The target is ribosome-recycling factor from Streptomyces.

Target sequence: MPTMEDAKKDFAAKLETISGALRSDLQNIFDGRARPGLLEGLEVDTGGTSTPLGQLAVVSLVDMTTLRVQLWDSGHVDAIHQAIRSAKFGLVPEGGGGNARVAVPQLTHDQRTQADKRAWTCGEEARVRVRNALGDALKAAAGEEAAELRSLAEQCNEQITRLVRDKQRALQP

Starting minibinder sequence: SEEEERQALIKEVIEFFASAMAKAVGQLEKLKKRLKEAKARGASEEEIREIERKIKQVKQIMEDLAYSEYRILKALQ

The two are predicted to dock like this:
């Protein structure tokens, strides 16, 4: 039979899994920030072979809303421009040849509102998972042990609040 | 706080450009190796000039990266 320390350790691990999943879900919400990850992983057709953009070019910043793509070799300009245009974020490369600028579109008010709602919903789903995990853990606990489990759950809920708040701030212009 | 957010942005910019510069340095080293090997095997002048042109382009990219980083960090301070 597991000891109380083993049960508490298992519960803490479940909480970490919940918070890790929340971080991932929030990262998947597009927030309109110029991040190298938007471009570096795009697959570029290099003569029948698919090559990540980050191997053909360096991605940098022009400013906090605009990425810059500088190609090592101008032979792939058309393929790289096509890959950027085909990305799901409405990206349009501008500028000549092997030195393109890619403005990251500002979210519209409706897009910000929907992303904000999704972030809030992700947090509420995480809170439900915490509540369910706590309920299961409490079945085997009493007195002081139950108080410790409730404290861990409260700490996780505070973390959930911070993660959602931080994402919602990132969504503001 | 605003100061904490600004410092986080500064750190993100520094790490972004450090990664980009590391890629450019790696590219430069590959091209320098290609140039050395091409000279050793007696490659044509055209091939050697092409490699040298690419080296010059990578060096220009490195200068552009450094200038962009400077300008962005100055604007954040």
């Amino acid at each position: 039979m597991p000891t109380m320390e083993d049960a508490k350790k298992d519960f803490a691990a479940k909480l970490e899994t919940i918070s890790g999943a929340l971080r991932s879900d929030l990262q998947n919400i597009f927030d309109g920030r110029a991040r190298p990850g938007l471009l570096e992983g795009l697959e570029v057709d290099t003569g029948g072979t698919s090559t990540p953009l980050g191997q053909l070019a360096v991605v940098s910043l022009v400013d906090m809303t605009t990425l810059r793509v500088q190609l090592w070799d101008s032979g792939h300009v058309d393929a790289i421009h096509q890959a950027i245009r085909s990305a799901k974020f409405g990206l349009v490369p501008e500028g000549g040849g092997g030195n393109a600028r890619v403005a990251v579109p500002q979210l519209t008010h409706d897009q910000r509102t929907q992303a904000d709602k999704r972030a809030w919903t992700c947090g509420e789903e995480a809170r439900v998972r915490v509540r369910n995990a706590l309920g299961d853990a409490l079945k085997a606990a009493a007195g002081e042990e139950a108080a410790e489990l409730r404290s861990l759950a409260e700490q996780c809920n505070e973390q959930i609040t911070r993660l959602v708040r931080d994402k919602q701030r990132a969504l503001q212009p | 706080s605003e100061e904490e957010e600004r410092q986080a942005l500064i750190k993100e910019v520094i790490e972004f450009f450090a990664s980009a510069m590391a890629k450019a340095v790696g590219q430069l080293e590959k091209l320098k190796k290609r140039l050395k090997e091409a000279k050793a095997r007696g490659a044509s002048e055209e091939e050697i000039r092409e490699i040298e042109r690419k080296i010059k382009q990578v060096k220009q990219i490195m200068e552009d990266l450094a200038y962009s980083e400077y300008r962005i960090l100055k604007a954040l301070q």

All structures and outcomes here come from computational prediction, so real binding may differ.

## Position 57

What does Gln57Arg do in the binder's second helix?

Predicted binding is stronger, and this mutant becomes the parent. Glutamine hydrogen-bonds to the backbone of target Leu71. Arginine keeps that bond and also reaches the backbone of target Gly98, while binder Ser68 gains a hydrogen bond to target Arg68. A longer side chain rich in hydrogen-bond donors probably suits these backbone oxygens.

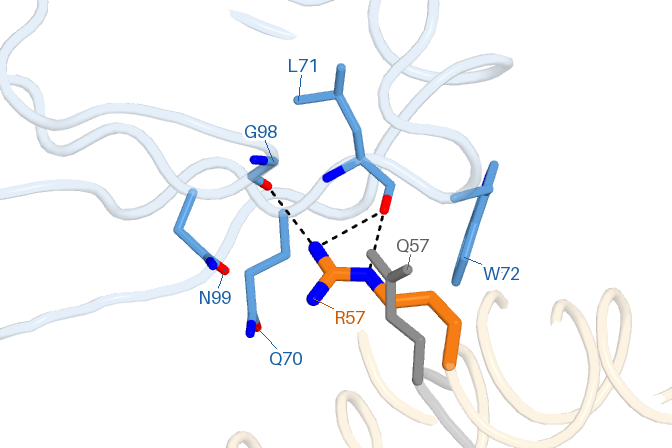
Gln57Arg near target Leu71 and Gly98, with the old side chain gray, the new one orange and target residues blue. The close-ups each come from a single predicted structure, whose polar contacts are dashed; some don't hold up in repeat predictions, and the text doesn't count them.

## Position 24

How does the first helix respond to Ala24Arg?

The mutant is predicted to bind far more weakly and is dropped. Alanine's methyl group rests against target Trp72. With arginine, the binder cannot be placed reliably, so its new contacts are unknown. A long, charged side chain may simply not fit so close to the ring.

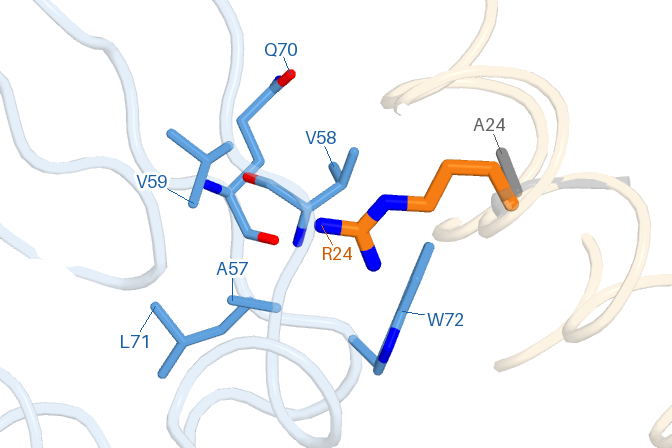
Ala24Arg, overlaid on the parent's pose, near target Val58 and Trp72.

## Position 61

What follows from Ile61Met in the second helix?

Predicted binding becomes much weaker, so isoleucine stays. It lies against target Gln70 and Trp72; methionine touches both and adds target Leu71. The contacts alone do not explain the loss, though a flexible, unbranched chain may fill this space less snugly.

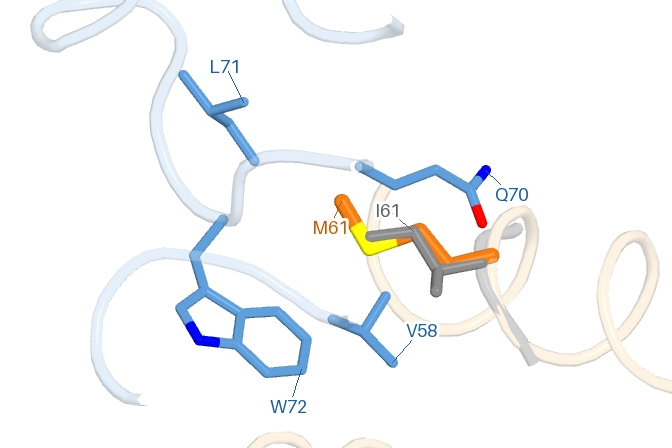
Ile61Met beside target Gln70, Leu71 and Trp72.

## Branching at 61

How does Ile61Val compare with the parent?

Weaker binding is predicted, and the edit is discarded. Valine retains isoleucine's branching and its contacts with target Gln70 and Trp72. Being a carbon shorter, it probably covers them less fully, which suggests that both length and shape matter here.

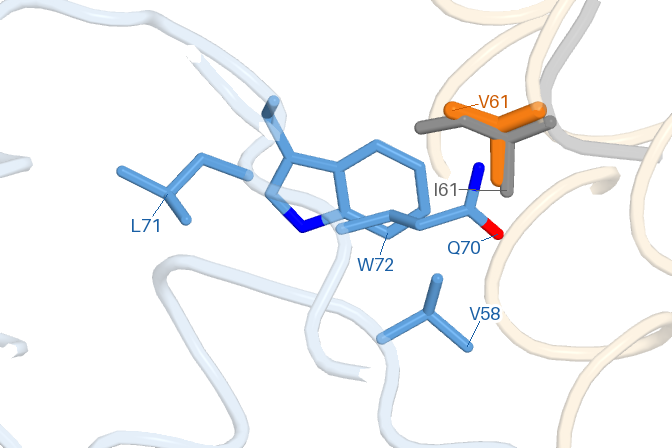
Ile61Val beside target Gln70 and Trp72.

## Position 17

What is the effect of adding a hydroxyl in the first helix with Phe17Tyr?

It makes predicted binding weaker, and the parent stands. Both rings sit against target Ser60 and Leu61, and tyrosine adds a hydrogen bond to the Leu61 backbone. However, binder Val13 loses touch with target Met64. Accommodating the hydroxyl may shift the helix at a cost the new bond does not repay.

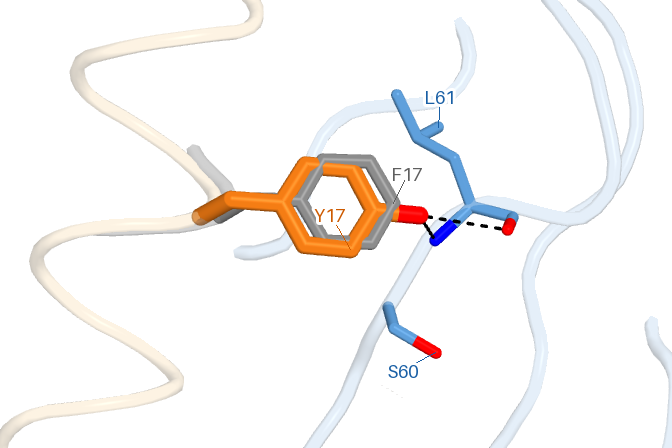
Phe17Tyr next to target Ser60 and Leu61.

## Position 76

What happens with Leu76Trp, near the end of the second helix?

Binding is predicted to be weaker, so leucine remains. Leucine has no consistent contact with the target, whereas tryptophan reaches target Met64. That added contact does not account for the result, and it shows that touching more of the target need not help.

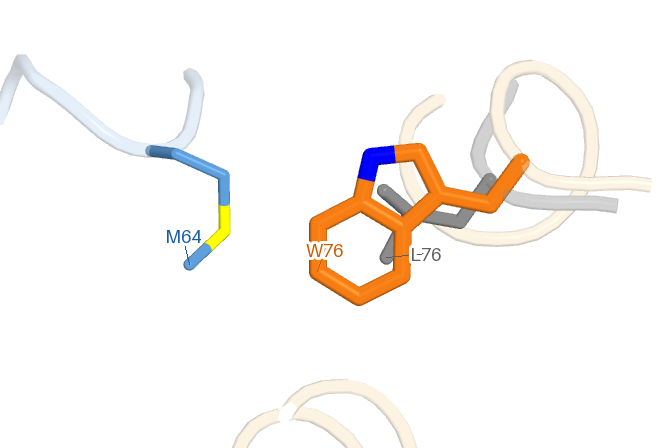
Leu76Trp near target Met64.

## Position 16

How does Phe16Met fare in the first helix?

This mutant has stronger predicted binding and takes over as the parent, retaining Arg57. Phenylalanine touches target Pro36, Val59, Ser60, Leu61 and Leu67. Methionine keeps Pro36 and Leu61, gives up the others and adds target Arg35.

On the second helix, binder Ile61 gains contact with target Val58, and binder Asp64 gains a backbone hydrogen bond with target Arg68. The slimmer, more flexible side chain may let both helices settle better against the target.

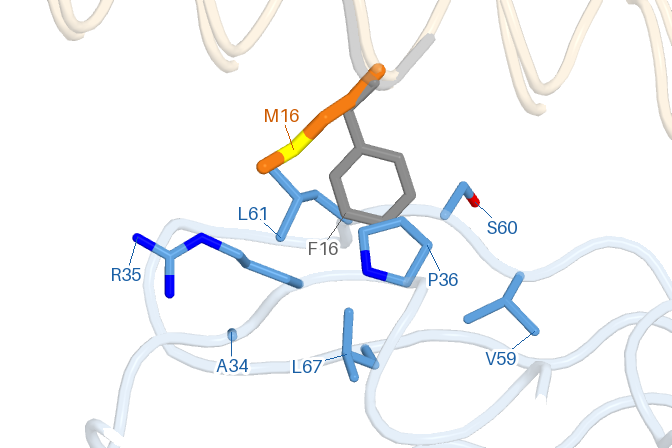
Phe16Met among target Arg35, Pro36, Val59, Ser60, Leu61 and Leu67.

## Position 12

Does shortening an acidic side chain in the first helix with Glu12Asp matter?

Predicted binding is about the same, and the edit is not kept. Glutamate forms a salt bridge with target Arg35, which aspartate seems too short to maintain. Binder Leu9 also loses contact with target Met64. Apparently neither interaction is essential.

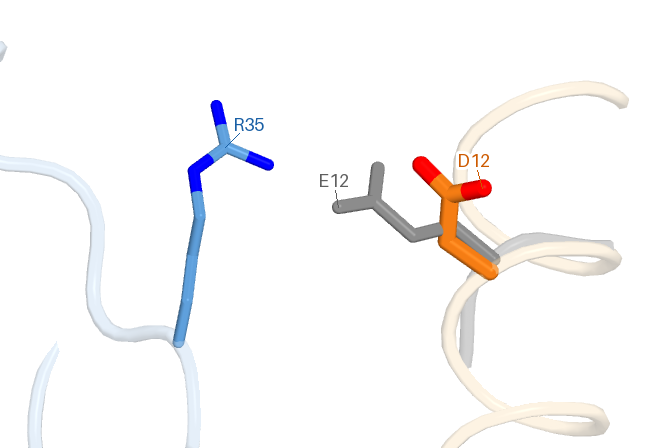
Glu12Asp near target Arg35.

## Charge at 61

What does Ile61Lys do?

Far weaker binding is expected, and the mutant is set aside. The parent's isoleucine nestles among target Val58, Gln70 and Trp72, while lysine yields no trustworthy bound arrangement. Burying a charge in this largely nonpolar spot is probably costly, and lysine, like methionine, lacks isoleucine's branched shape.

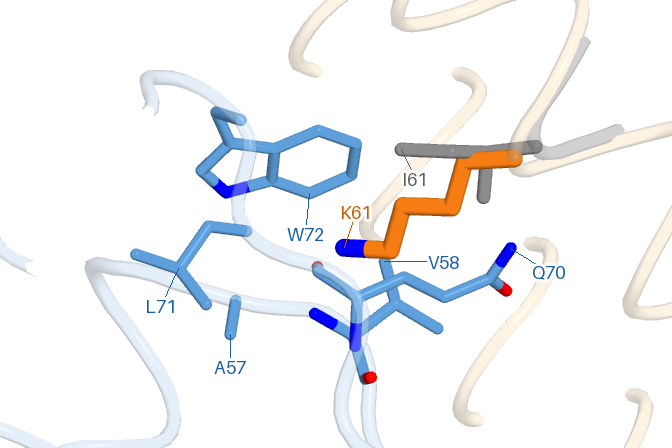
Ile61Lys, overlaid on the parent's pose, among target Val58, Gln70 and Trp72.

## Position 64

What comes of lengthening an acidic side chain in the second helix with Asp64Glu?

There is little change in predicted binding, so aspartate stays. Glutamate preserves the hydrogen bond to target Gln70 but not the backbone hydrogen bond with target Arg68. Binder Arg71 gains a hydrogen bond to the backbone of target Val62, while binder Lys54 loses its salt bridge to target Asp73 and binder Ile61 parts from target Val58. These shifts may roughly cancel.

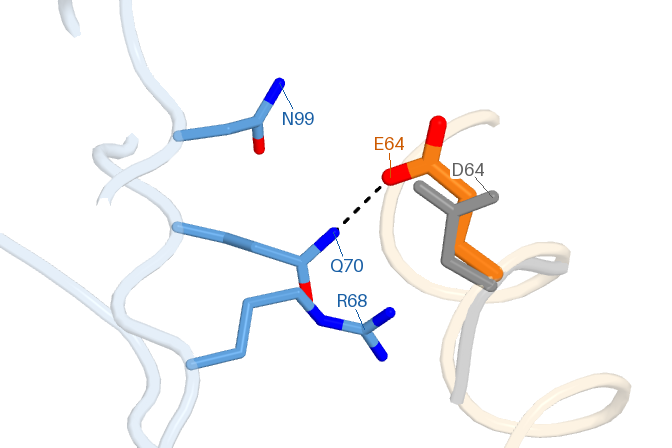
Asp64Glu near target Arg68 and Gln70.

## A ring at 24

How does Ala24Phe affect the design?

Predicted binding turns out much weaker, and alanine is retained. Its contact with target Trp72 gives way to a complex too uncertain to interpret. Aromatic rings can stack, but the similar results for phenylalanine and arginine point to a lack of room, regardless of charge.

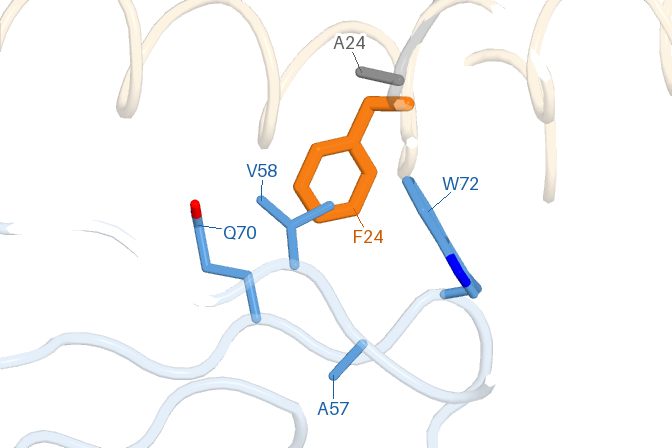
Ala24Phe, overlaid on the parent's pose, near target Val58 and Trp72.

## A hydroxyl at 24

Where does Ala24Thr leave the design?

It is roughly level with the parent in predicted binding and is not adopted. Threonine touches target Trp72, as alanine does. Binder Lys23 gains contact with that ring and a hydrogen bond to the backbone of target Gly54, and binder Arg71 bonds to the backbone of target Val62. Meanwhile, binder Ile61 and Leu65 both lose target Val58. The site seems to accept a modest increase in size, with some rearrangement.

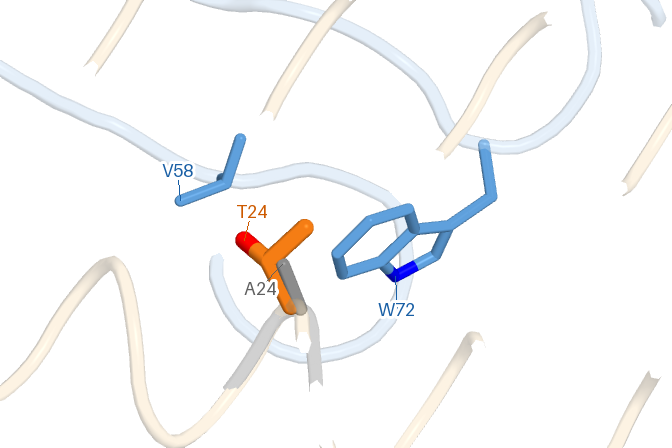
Ala24Thr beside target Val58 and Trp72.

## An amide at 64

What happens when Asp64Asn removes a negative charge?

Predicted binding hardly moves, and the parent is unchanged. Asparagine still hydrogen-bonds to target Gln70, although the backbone bond with target Arg68 goes. So do the links from binder Lys54 to target Asp73 and from binder Arg57 to target Asn99. Aspartate, glutamate and asparagine all reach Gln70, suggesting that hydrogen bonding matters more here than charge.

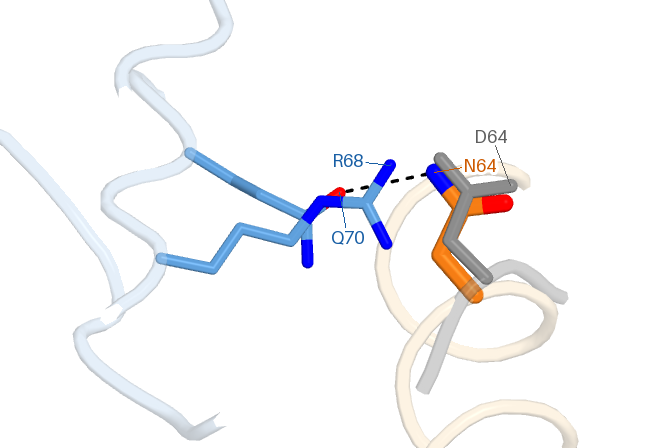
Asp64Asn near target Arg68 and Gln70.

## An amide at 17

What does replacing a ring through Phe17Asn do?

The prediction shows essentially unchanged binding, and the edit is left out. In this parent, phenylalanine touches only target Leu61. Asparagine makes no lasting contact, and the salt bridge from binder Lys54 to target Asp73 disappears. The ring therefore seems dispensable here. Tyrosine's penalty may reflect extra bulk rather than polarity, though it was tested in an earlier parent.

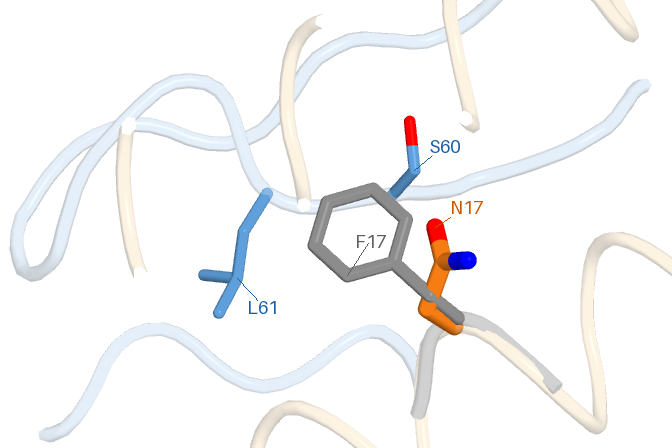
Phe17Asn near target Ser60 and Leu61.

## Position 27

How does Gln27Tyr perform in the first helix?

Binding is predicted to stay much as it is, so glutamine remains. Both side chains lie against target Trp72, and tyrosine finds no new partner. An aromatic ring seems to fit here without offering an advantage.

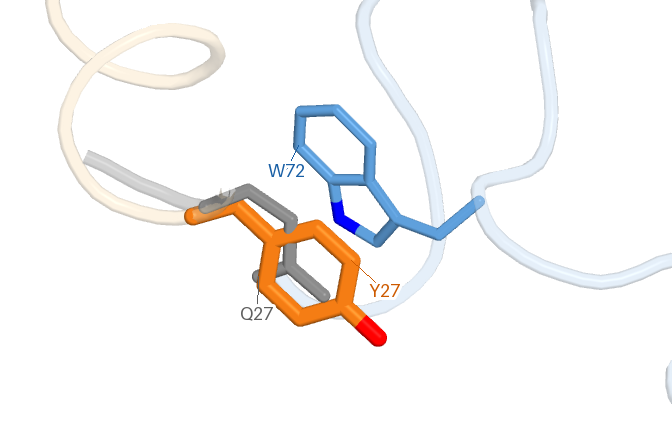
Gln27Tyr beside target Trp72.

## The resulting design

The best design carries Gln57Arg + Phe16Met. Its predicted binding is far stronger than the starting design's, and its interface is modelled with confidence.

Final sequence: SEEEERQALIKEVIEMFASAMAKAVGQLEKLKKRLKEAKARGASEEEIREIERKIKRVKQIMEDLAYSEYRILKALQ

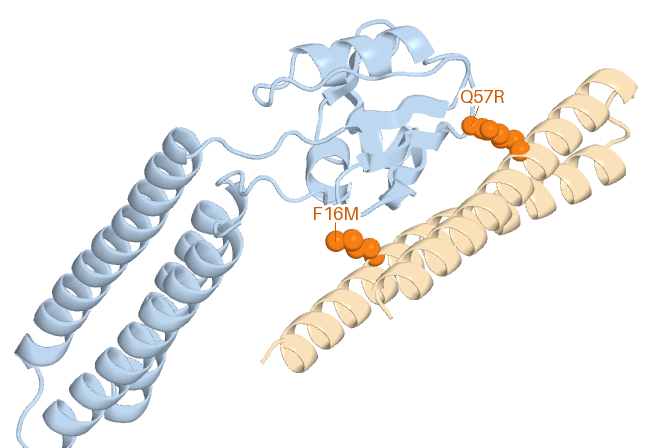
The whole final complex, with the target pale blue, the binder pale orange and the side chains changed from the start shown as orange spheres.

## What this target wants

The predictions favor a close fit around target Trp72, which binder positions 24, 27, 58 and 61 surround. Position 61 does best with isoleucine, set against target Val58, Gln70 and Trp72. Position 24 needs a small side chain such as alanine or threonine. Nearby, arginine is preferred to glutamine at binder position 57, where it reaches target Asn99 and the backbone of target Leu71 and Gly98.

At the patch formed by target Arg35, Pro36 and Leu61, flexible methionine is favored over phenylalanine at binder position 16. Binder position 64 accepts an acid or amide that hydrogen-bonds to target Gln70, and positions 12, 17 and 27 also allow some variation.

The edits to avoid, according to the predictions, are bulky side chains at binder position 24, methionine, valine or lysine at 61, tyrosine at 17 and tryptophan at 76. Fit appears to matter more on this surface than simply adding contacts.